# Redesigning a minibinder against a dinitrogenase iron-molybdenum cofactor biosynthesis protein

The surface this minibinder covers consists of one face of a helix, part of a strand and neighboring loops on its target, a dinitrogenase iron-molybdenum cofactor biosynthesis protein. All structures and binding outcomes here are predictions from a model, not measurements.

Target sequence: MKIGISSTGKDLTATVDQRFGRCPYFLMVDTDTMHTTAVANRQAQAGGGAGIQAAQELANAGVHAVISGNVGPNAFRTLQAAGIEIITGVSGTAAEAVEQYQKGRLSSSQKPSVDSHHGARTEER

Starting 66-residue binder: PEREFAEAALRYHRENGGKVTLQDLKLIYLELLRRGFVIDFETAKRYYEKYKNFSEEELARAVREN

Backbone model:
Amino acid sequence: MKIGISSTGKDLTATVDQRFGRCPYFLMVDTDTMHTTAVANRQAQAGGGAGIQAAQELANAGVHAVISGNVGPNAFRTLQAAGIEIITGVSGTAAEAVEQYQKGRLSSSQKPSVDSHHGARTEER
Amino acid sequence: PEREFAEAALRYHRENGGKVTLQDLKLIYLELLRRGFVIDFETAKRYYEKYKNFSEEELARAVREN
């Protein structure tokens, strides 16, 4: 089964990126063989529509599930229409995310991620 | 990271009623990456092939001696 992970870097030791449409890389992981390919996200610096375009590219690549921090409404609808399982709210490394996925500890998200006040940020420890 | 693989293999052996499976190999590999070890999947597979038929006692000895 193929999954796509929004990532800050090119391998499983990188952090899950909190931005689905603007992450620098998608890690494409075959969960049966552990074969992993980093695909540069061509939409990372796009002016608009980055999430939709990224979602379309993952759908075209045959991804069955997506793991990310946040997935905006338009990307969410695009992924959902393609029948792709959408998993959000994930942090830590991509390897941790794959581990939790393999253990059945991650659940599909039913709603897109939405910033309430234009992305006001809270510093974390 | 061969010691750390053997440690994880022992844990799965105990939890799975005396067997380390191919799924356990994948989980051990991911665990080692999470812990910051430099290892590729082919190396993890070689450790798996070495240890998959070890008894609990043999795994425990491997942990102490690596």
């Amino acid at each position: 089964m193929k999954i796509g992970i929004s990532s800050t870097g090119k391998d499983l030791t990188a952090t899950v990126d909190q931005r689905f449409g603007r992450c620098p890389y998608f890690l494409m992981v075959d969960t049966d063989t552990m074969h992993t390919t980093a695909v540069a996200n061509r939409q990372a610096q796009a002016g608009g529509g980055a999430g939709i375009q990224a979602a379309q590219e993952l759908a075209n690549a045959g991804v069955h599930a997506v793991i990310s921090g946040n997935v905006g409404p338009n990307a969410f609808r695009t992924l959902q229409a393609a029948g792709i399982e959408i998993i959000t709210g994930v942090s830590g490394t991509a390897a941790e995310a794959v581990e939790q996925y393999q253990k059945g500890r991650l659940s599909s998200s039913q709603k897109p991620s939405v910033d309430s006040h234009h992305g006001a940020r809270t510093e974390e420890r | 990271p061969e010691r750390e693989f053997a440690e994880a293999a022992l844990r799965y052996h105990r939890e799975n009623g005396g067997k380390v499976t191919l799924q356990d190999l994948k989980l051990i590999y991911l665990e080692l990456l999470r812990r910051g070890f430099v290892i590729d999947f082919e190396t993890a597979k070689r450790y798996y092939e070495k240890y998959k038929n070890f008894s609990e006692e043999e795994l425990a000895r491997a942990v102490r001696e690596n």

On the target, L12, M34, A95 and V98 form a nonpolar patch, bordered by the acidic D32, E96 and E99 and by Q102 and K103. The binder meets this surface mainly with its second helix, while F41 of its third helix rests against target T33 and M34. Each mutant is compared with its parent, the best design up to that point.

## 1. E31Y

Per the model, E31Y probably lowers affinity for the target. Binder E31, on the second helix, lies near target E99, where the like charges would be expected to repel. Tyrosine removes that charge but adds a bulky ring, and the mutant has no reliable docking position. Neutralizing this site is evidently not enough, and the parent stays.

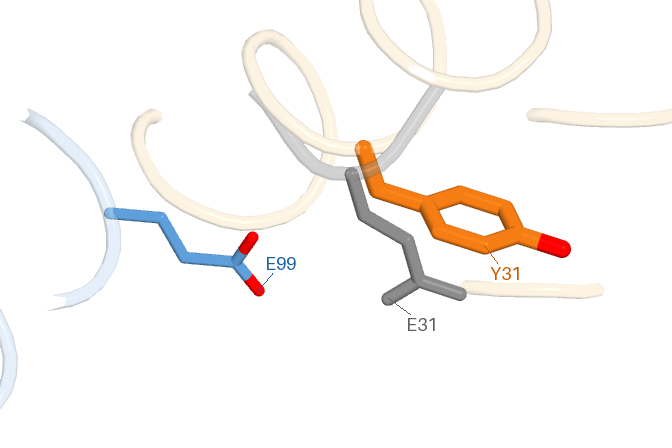
E31Y near target E99, with the old side chain in gray, the new one in orange and target residues in blue, as in every close-up. Here and below, any dashes link polar atoms that lie close in one sampled model; the text goes by what most predictions agree on, which may be fewer bonds.

## 2. E31K

If the binder takes on E31K, its engagement with the target will likely be severely impaired. Lysine could in principle turn repulsion from target E99 into attraction, but the model cannot place this mutant with confidence. The parent's contacts do not explain the loss, and the mutation is dropped.

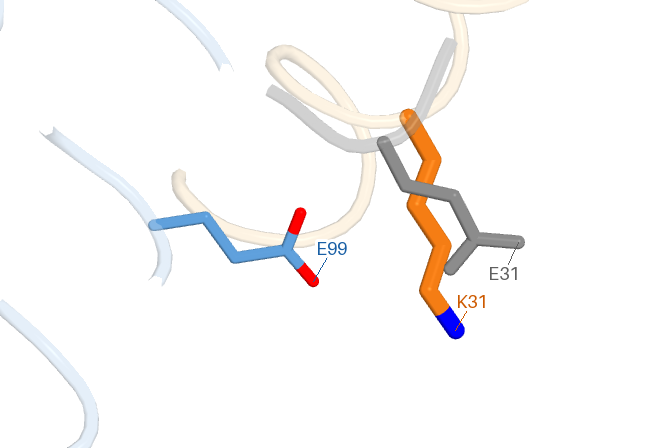
E31K beside target E99.

## 3. K26L

Benchmarked against the parent, the K26L mutant ranks far lower for predicted binding. Binder K26, also on the second helix, hydrogen-bonds to the backbone of target T31 and lies against target D32 and M34. Leucine is shorter and cannot donate that bond, which may be why no dependable complex emerges. Lysine is kept.

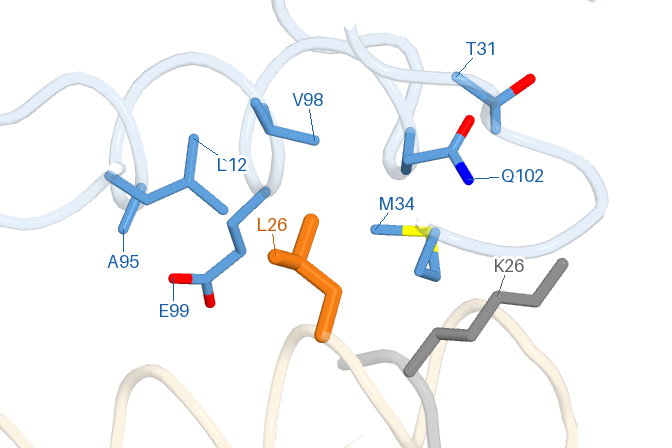
K26L with target L12, T31, M34, A95, V98, E99 and Q102.

## 4. L27D

With L27D, the binder may well bind the target much less avidly. Binder L27 rests against target K103, whose long hydrocarbon stem can suit a nonpolar neighbor. Aspartate offers an opposite charge, but gives up that nonpolar surface and is less favorable in a helix. Either cost could account for the uncertain docking, and leucine remains.

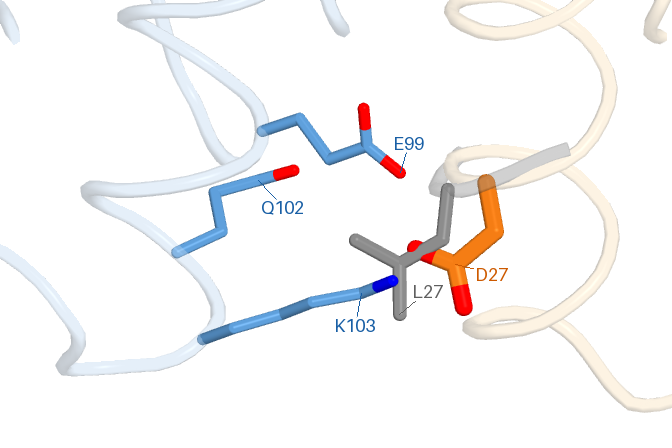
L27D with target E99, Q102 and K103.

## 5. L30Y

The predicted outcome of L30Y is a large loss of binding to the target. Binder L30 sits at the center of the interface, against target M34, A95, V98 and E99. The mutant finds no convincing placement, which suggests that a long, rigid ring fits poorly in the space leucine fills. The parent is retained.

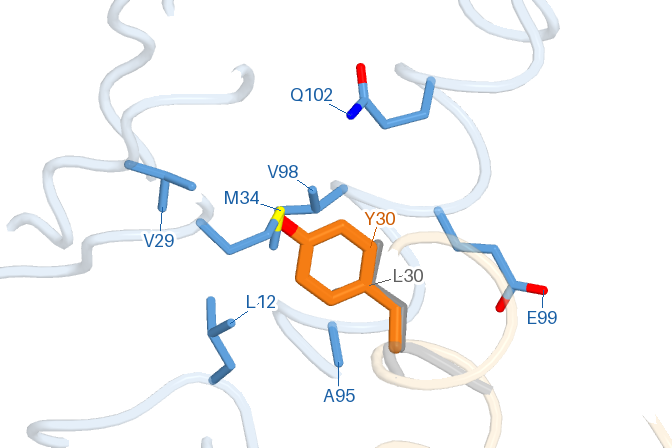
L30Y laid onto the parent's pose, with target L12, V29, M34, A95, V98, E99 and Q102.

## 6. L33R

Following L33R, the target is expected to be bound far worse than by the parent. Binder L33, a helical turn beyond L30, covers target L12 and A95. These nonpolar side chains offer nothing to compensate arginine's charge, a plausible reason why the modeled complex becomes unreliable. The mutation is not carried forward.

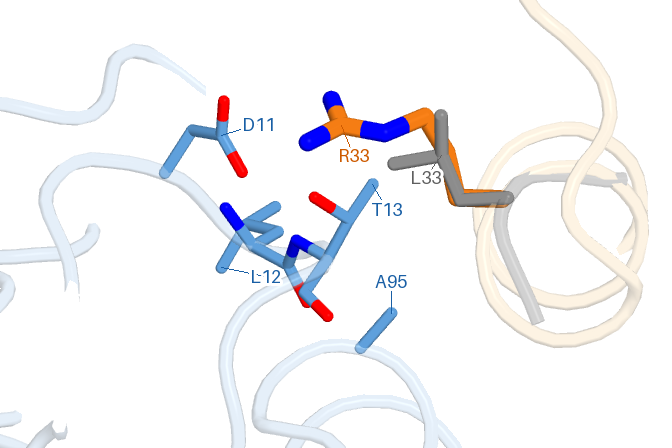
L33R laid onto the parent's pose, with target D11, L12, T13 and A95.

## 7. E31G

Per the model, E31G probably weakens binding to the target. Glycine removes the charge near target E99, but leaves nothing to interact with it and tends to loosen a helix. The docking is too uncertain to show which effect matters, and the parent stands.

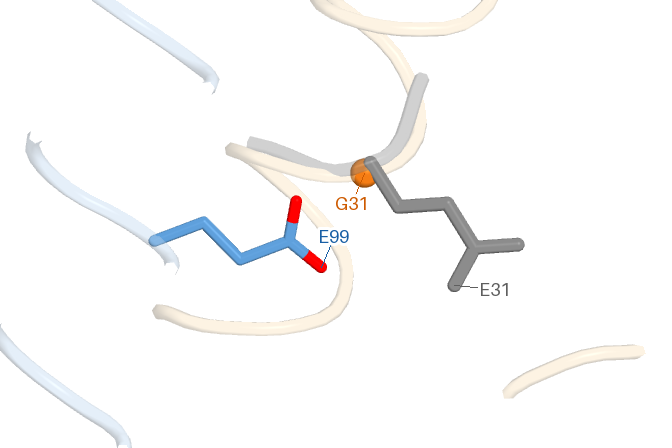
E31G beside target E99.

## 8. Q23V

If the binder takes on Q23V, its engagement with the target will likely be impaired. Binder Q23, early in the second helix, only grazes target Q102. Valine has less reach and no polar group, and the mutant has no well-defined bound position. So faint a contact does not fully explain the loss, but glutamine stays.

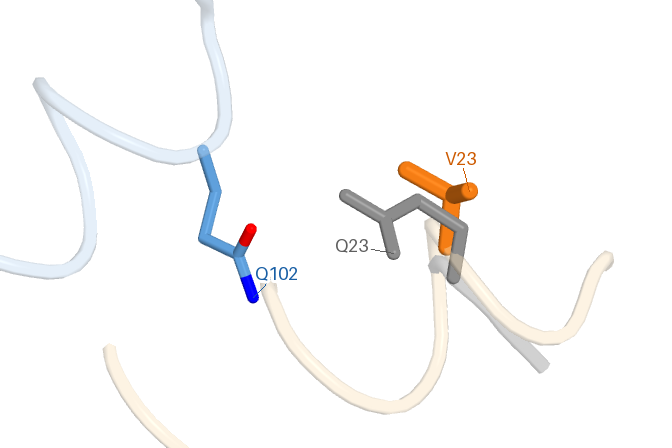
Q23V beside target Q102.

## 9. K26Y

Benchmarked against the parent, the K26Y mutant ranks much lower for computed binding, and its placement is unresolved. Tyrosine can donate a hydrogen bond, but its stiff ring may be unable to follow lysine's path past target M34 to the T31 backbone. Like leucine, it also lacks a positive charge near target D32. The parent is unchanged.

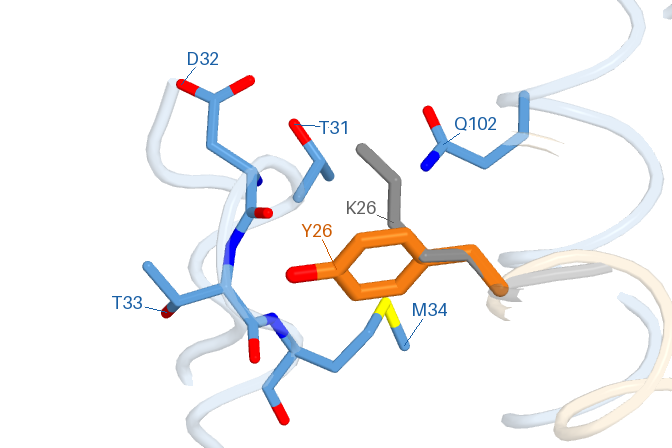
K26Y laid onto the parent's pose, with target T31, D32, T33, M34 and Q102.

## 10. E31I

With E31I, the binder may well bind the target far less avidly. Isoleucine puts a branched hydrocarbon where glutamate faces target E99, and cannot hydrogen-bond to that carboxylate. With no trustworthy complex to inspect, a poor match to these polar surroundings is only a possible cause. The mutation is set aside.

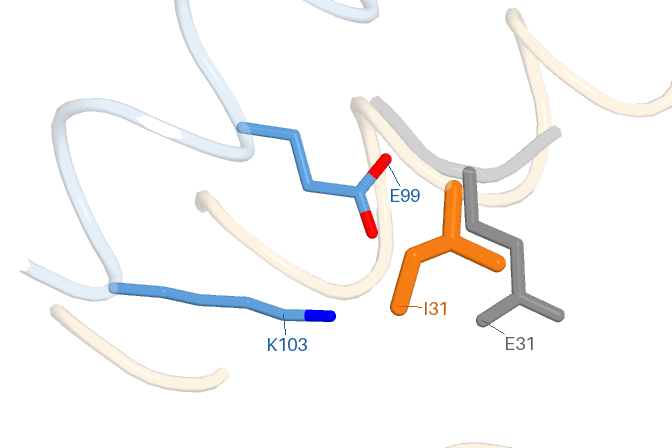
E31I with target E99 and K103.

## 11. L30V

The modeled outcome of L30V is a steep loss of binding to the target. Valine is nonpolar but shorter than leucine, and probably cannot span target M34, A95, V98 and E99. As with tyrosine, no secure docking is found, suggesting that size and shape both matter here. Leucine is kept.

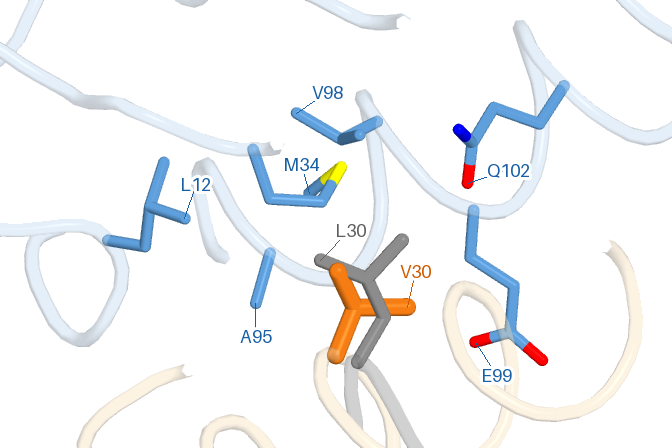
L30V with target L12, M34, A95, V98, E99 and Q102.

## 12. R34Q

Following R34Q, the target is predicted to be bound better than by the parent. Binder R34, late in the second helix, lies against target E96 and forms a salt bridge with E99. Glutamine keeps the E96 contact, hydrogen-bonds to E99 and also settles against target A95. An exposed salt bridge often contributes little because water competes for both charges, so the closer fit of a shorter amide may outweigh its loss. This mutant becomes the parent.

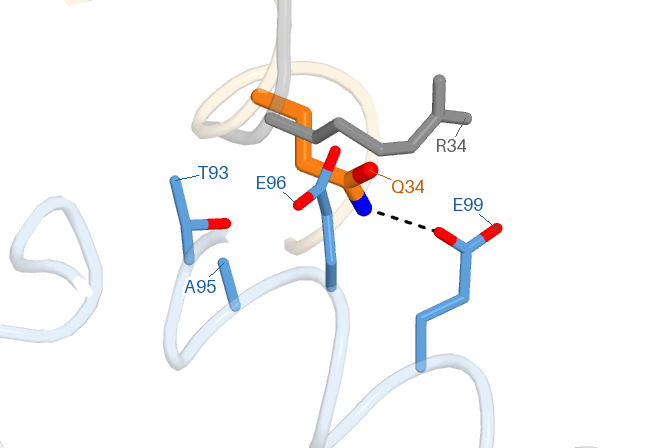
R34Q with target T93, A95, E96 and E99.

## 13. Q23N

Per the model, Q23N probably reduces affinity for the target. In the new parent, binder Q23 hydrogen-bonds to the backbone of target Q102. Asparagine carries the same amide on a chain shorter by one carbon, and makes no lasting contact. Together with the valine result, this suggests that reach matters here. The R34Q parent stays.

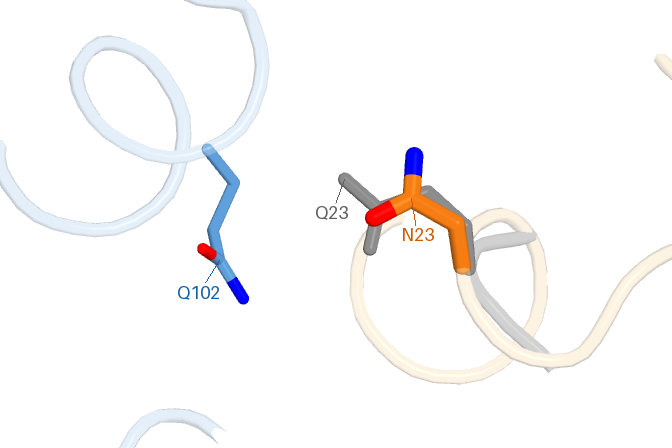
Q23N beside target Q102.

## 14. L22W

If the binder takes on L22W, its engagement with the target will likely be enhanced. Binder L22, near the start of the second helix, has no consistent contact with the target. Tryptophan is larger and has a ring NH, and the new residue hydrogen-bonds to the backbone of target D32. Binder K26 stops resting against D32, but the added bond appears to outweigh that loss. The new parent carries both L22W and R34Q.

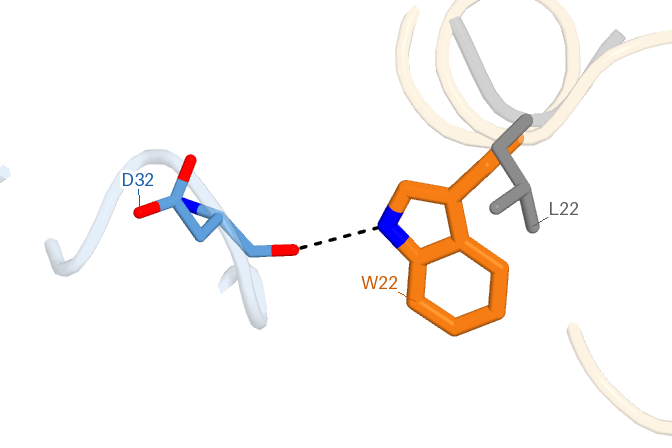
L22W beside target D32.

## 15. L33T

Benchmarked against the parent, the L33T mutant ranks far lower for modeled binding. Binder L33 touches target L12 and A95, whereas the shorter, more polar threonine retains only A95. Both this result and the arginine result suggest that the patch needs a sizable nonpolar cover. Leucine remains.

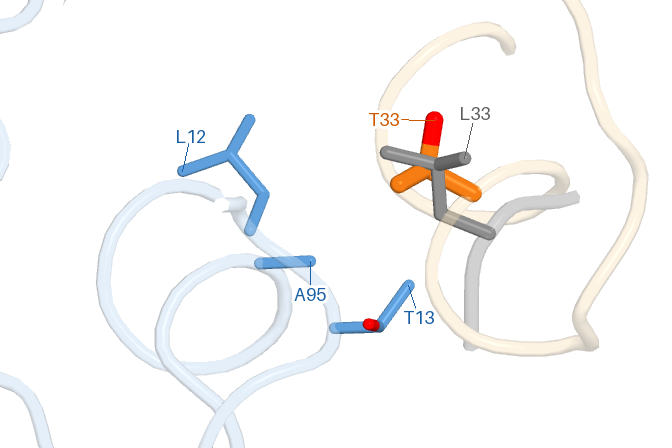
L33T with target L12, T13 and A95.

## 16. L30A

With L30A, the binder may well bind the target much less avidly. Alanine suits a helix, but its methyl group cannot replace leucine's contact with target M34, A95, V98 and E99. The mutant cannot be docked reliably, which again points to a need for a close fit. The parent is retained.

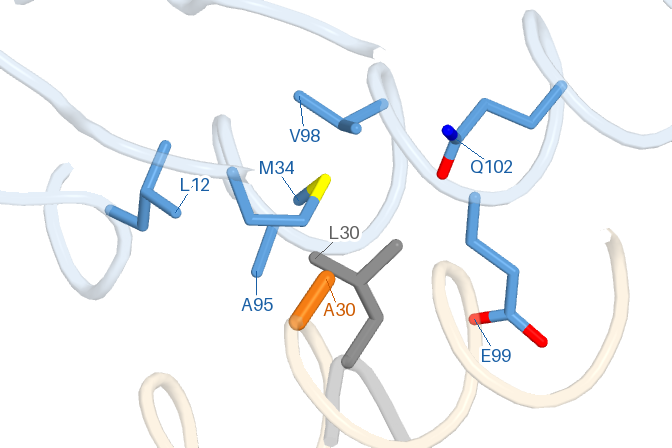
L30A with target L12, M34, A95, V98, E99 and Q102.

## 17. E31Q

The predicted outcome of E31Q is a gain in binding to the target. Glutamine keeps glutamate's length and shape but exchanges its charge for an amide, which lies against target E99 and hydrogen-bonds to it. Tyrosine, lysine, glycine and isoleucine also remove the negative charge, so the benefit probably depends on this well-placed donor. Those mutants come from an earlier parent, however, so the comparison is imperfect. E31Q is carried forward.

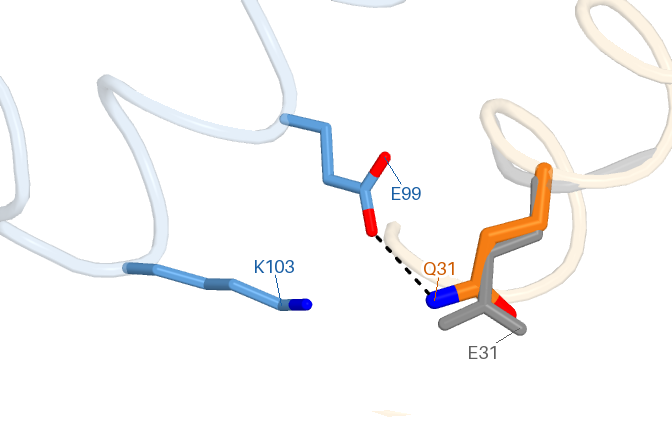
E31Q with target E99 and K103.

## What this target wants from a binder

The best design combines L22W, E31Q and R34Q. Its predicted binding is far better than that of the starting design, and its interface is modeled with confidence.

Final binder sequence: PEREFAEAALRYHRENGGKVTWQDLKLIYLQLLQRGFVIDFETAKRYYEKYKNFSEEELARAVREN

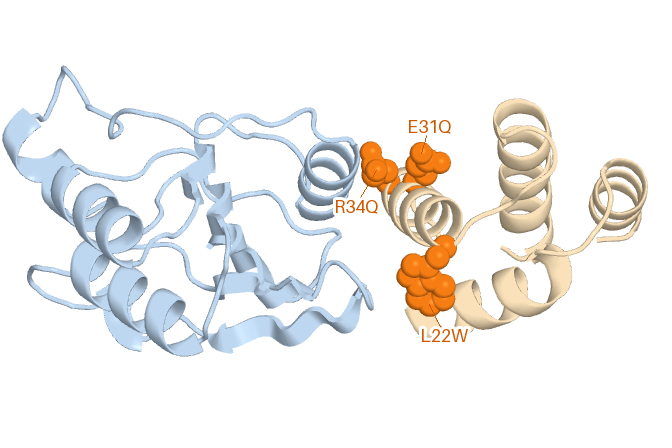
The final complex, with the target in pale blue, the binder in pale orange and the side chains that differ from the start as orange spheres.

The predictions favor a closely fitted nonpolar center. Binder L30 covers target M34, A95, V98 and E99, while L33 covers target L12, T13 and A95, and L27 lies against target K103. Leucine is the preferred residue among those tried at each site. Binder Y29 and F41 also enclose target M34, though neither is tested by mutation.

Around this center, the predictions favor side chains long enough to hydrogen-bond to the target's backbone: binder W22 to D32, Q23 to Q102 and K26 to T31. Facing target E99, they favor neutral glutamines at binder positions 31 and 34.

The modeled results argue against shrinking or enlarging binder L30, putting charged or small polar residues in place of the interface leucines, shortening Q23 or replacing K26 with leucine or tyrosine. They also caution against choosing residues by charge alone, since near target E99 a well-fitted amide is predicted to serve better than any charged side chain tried.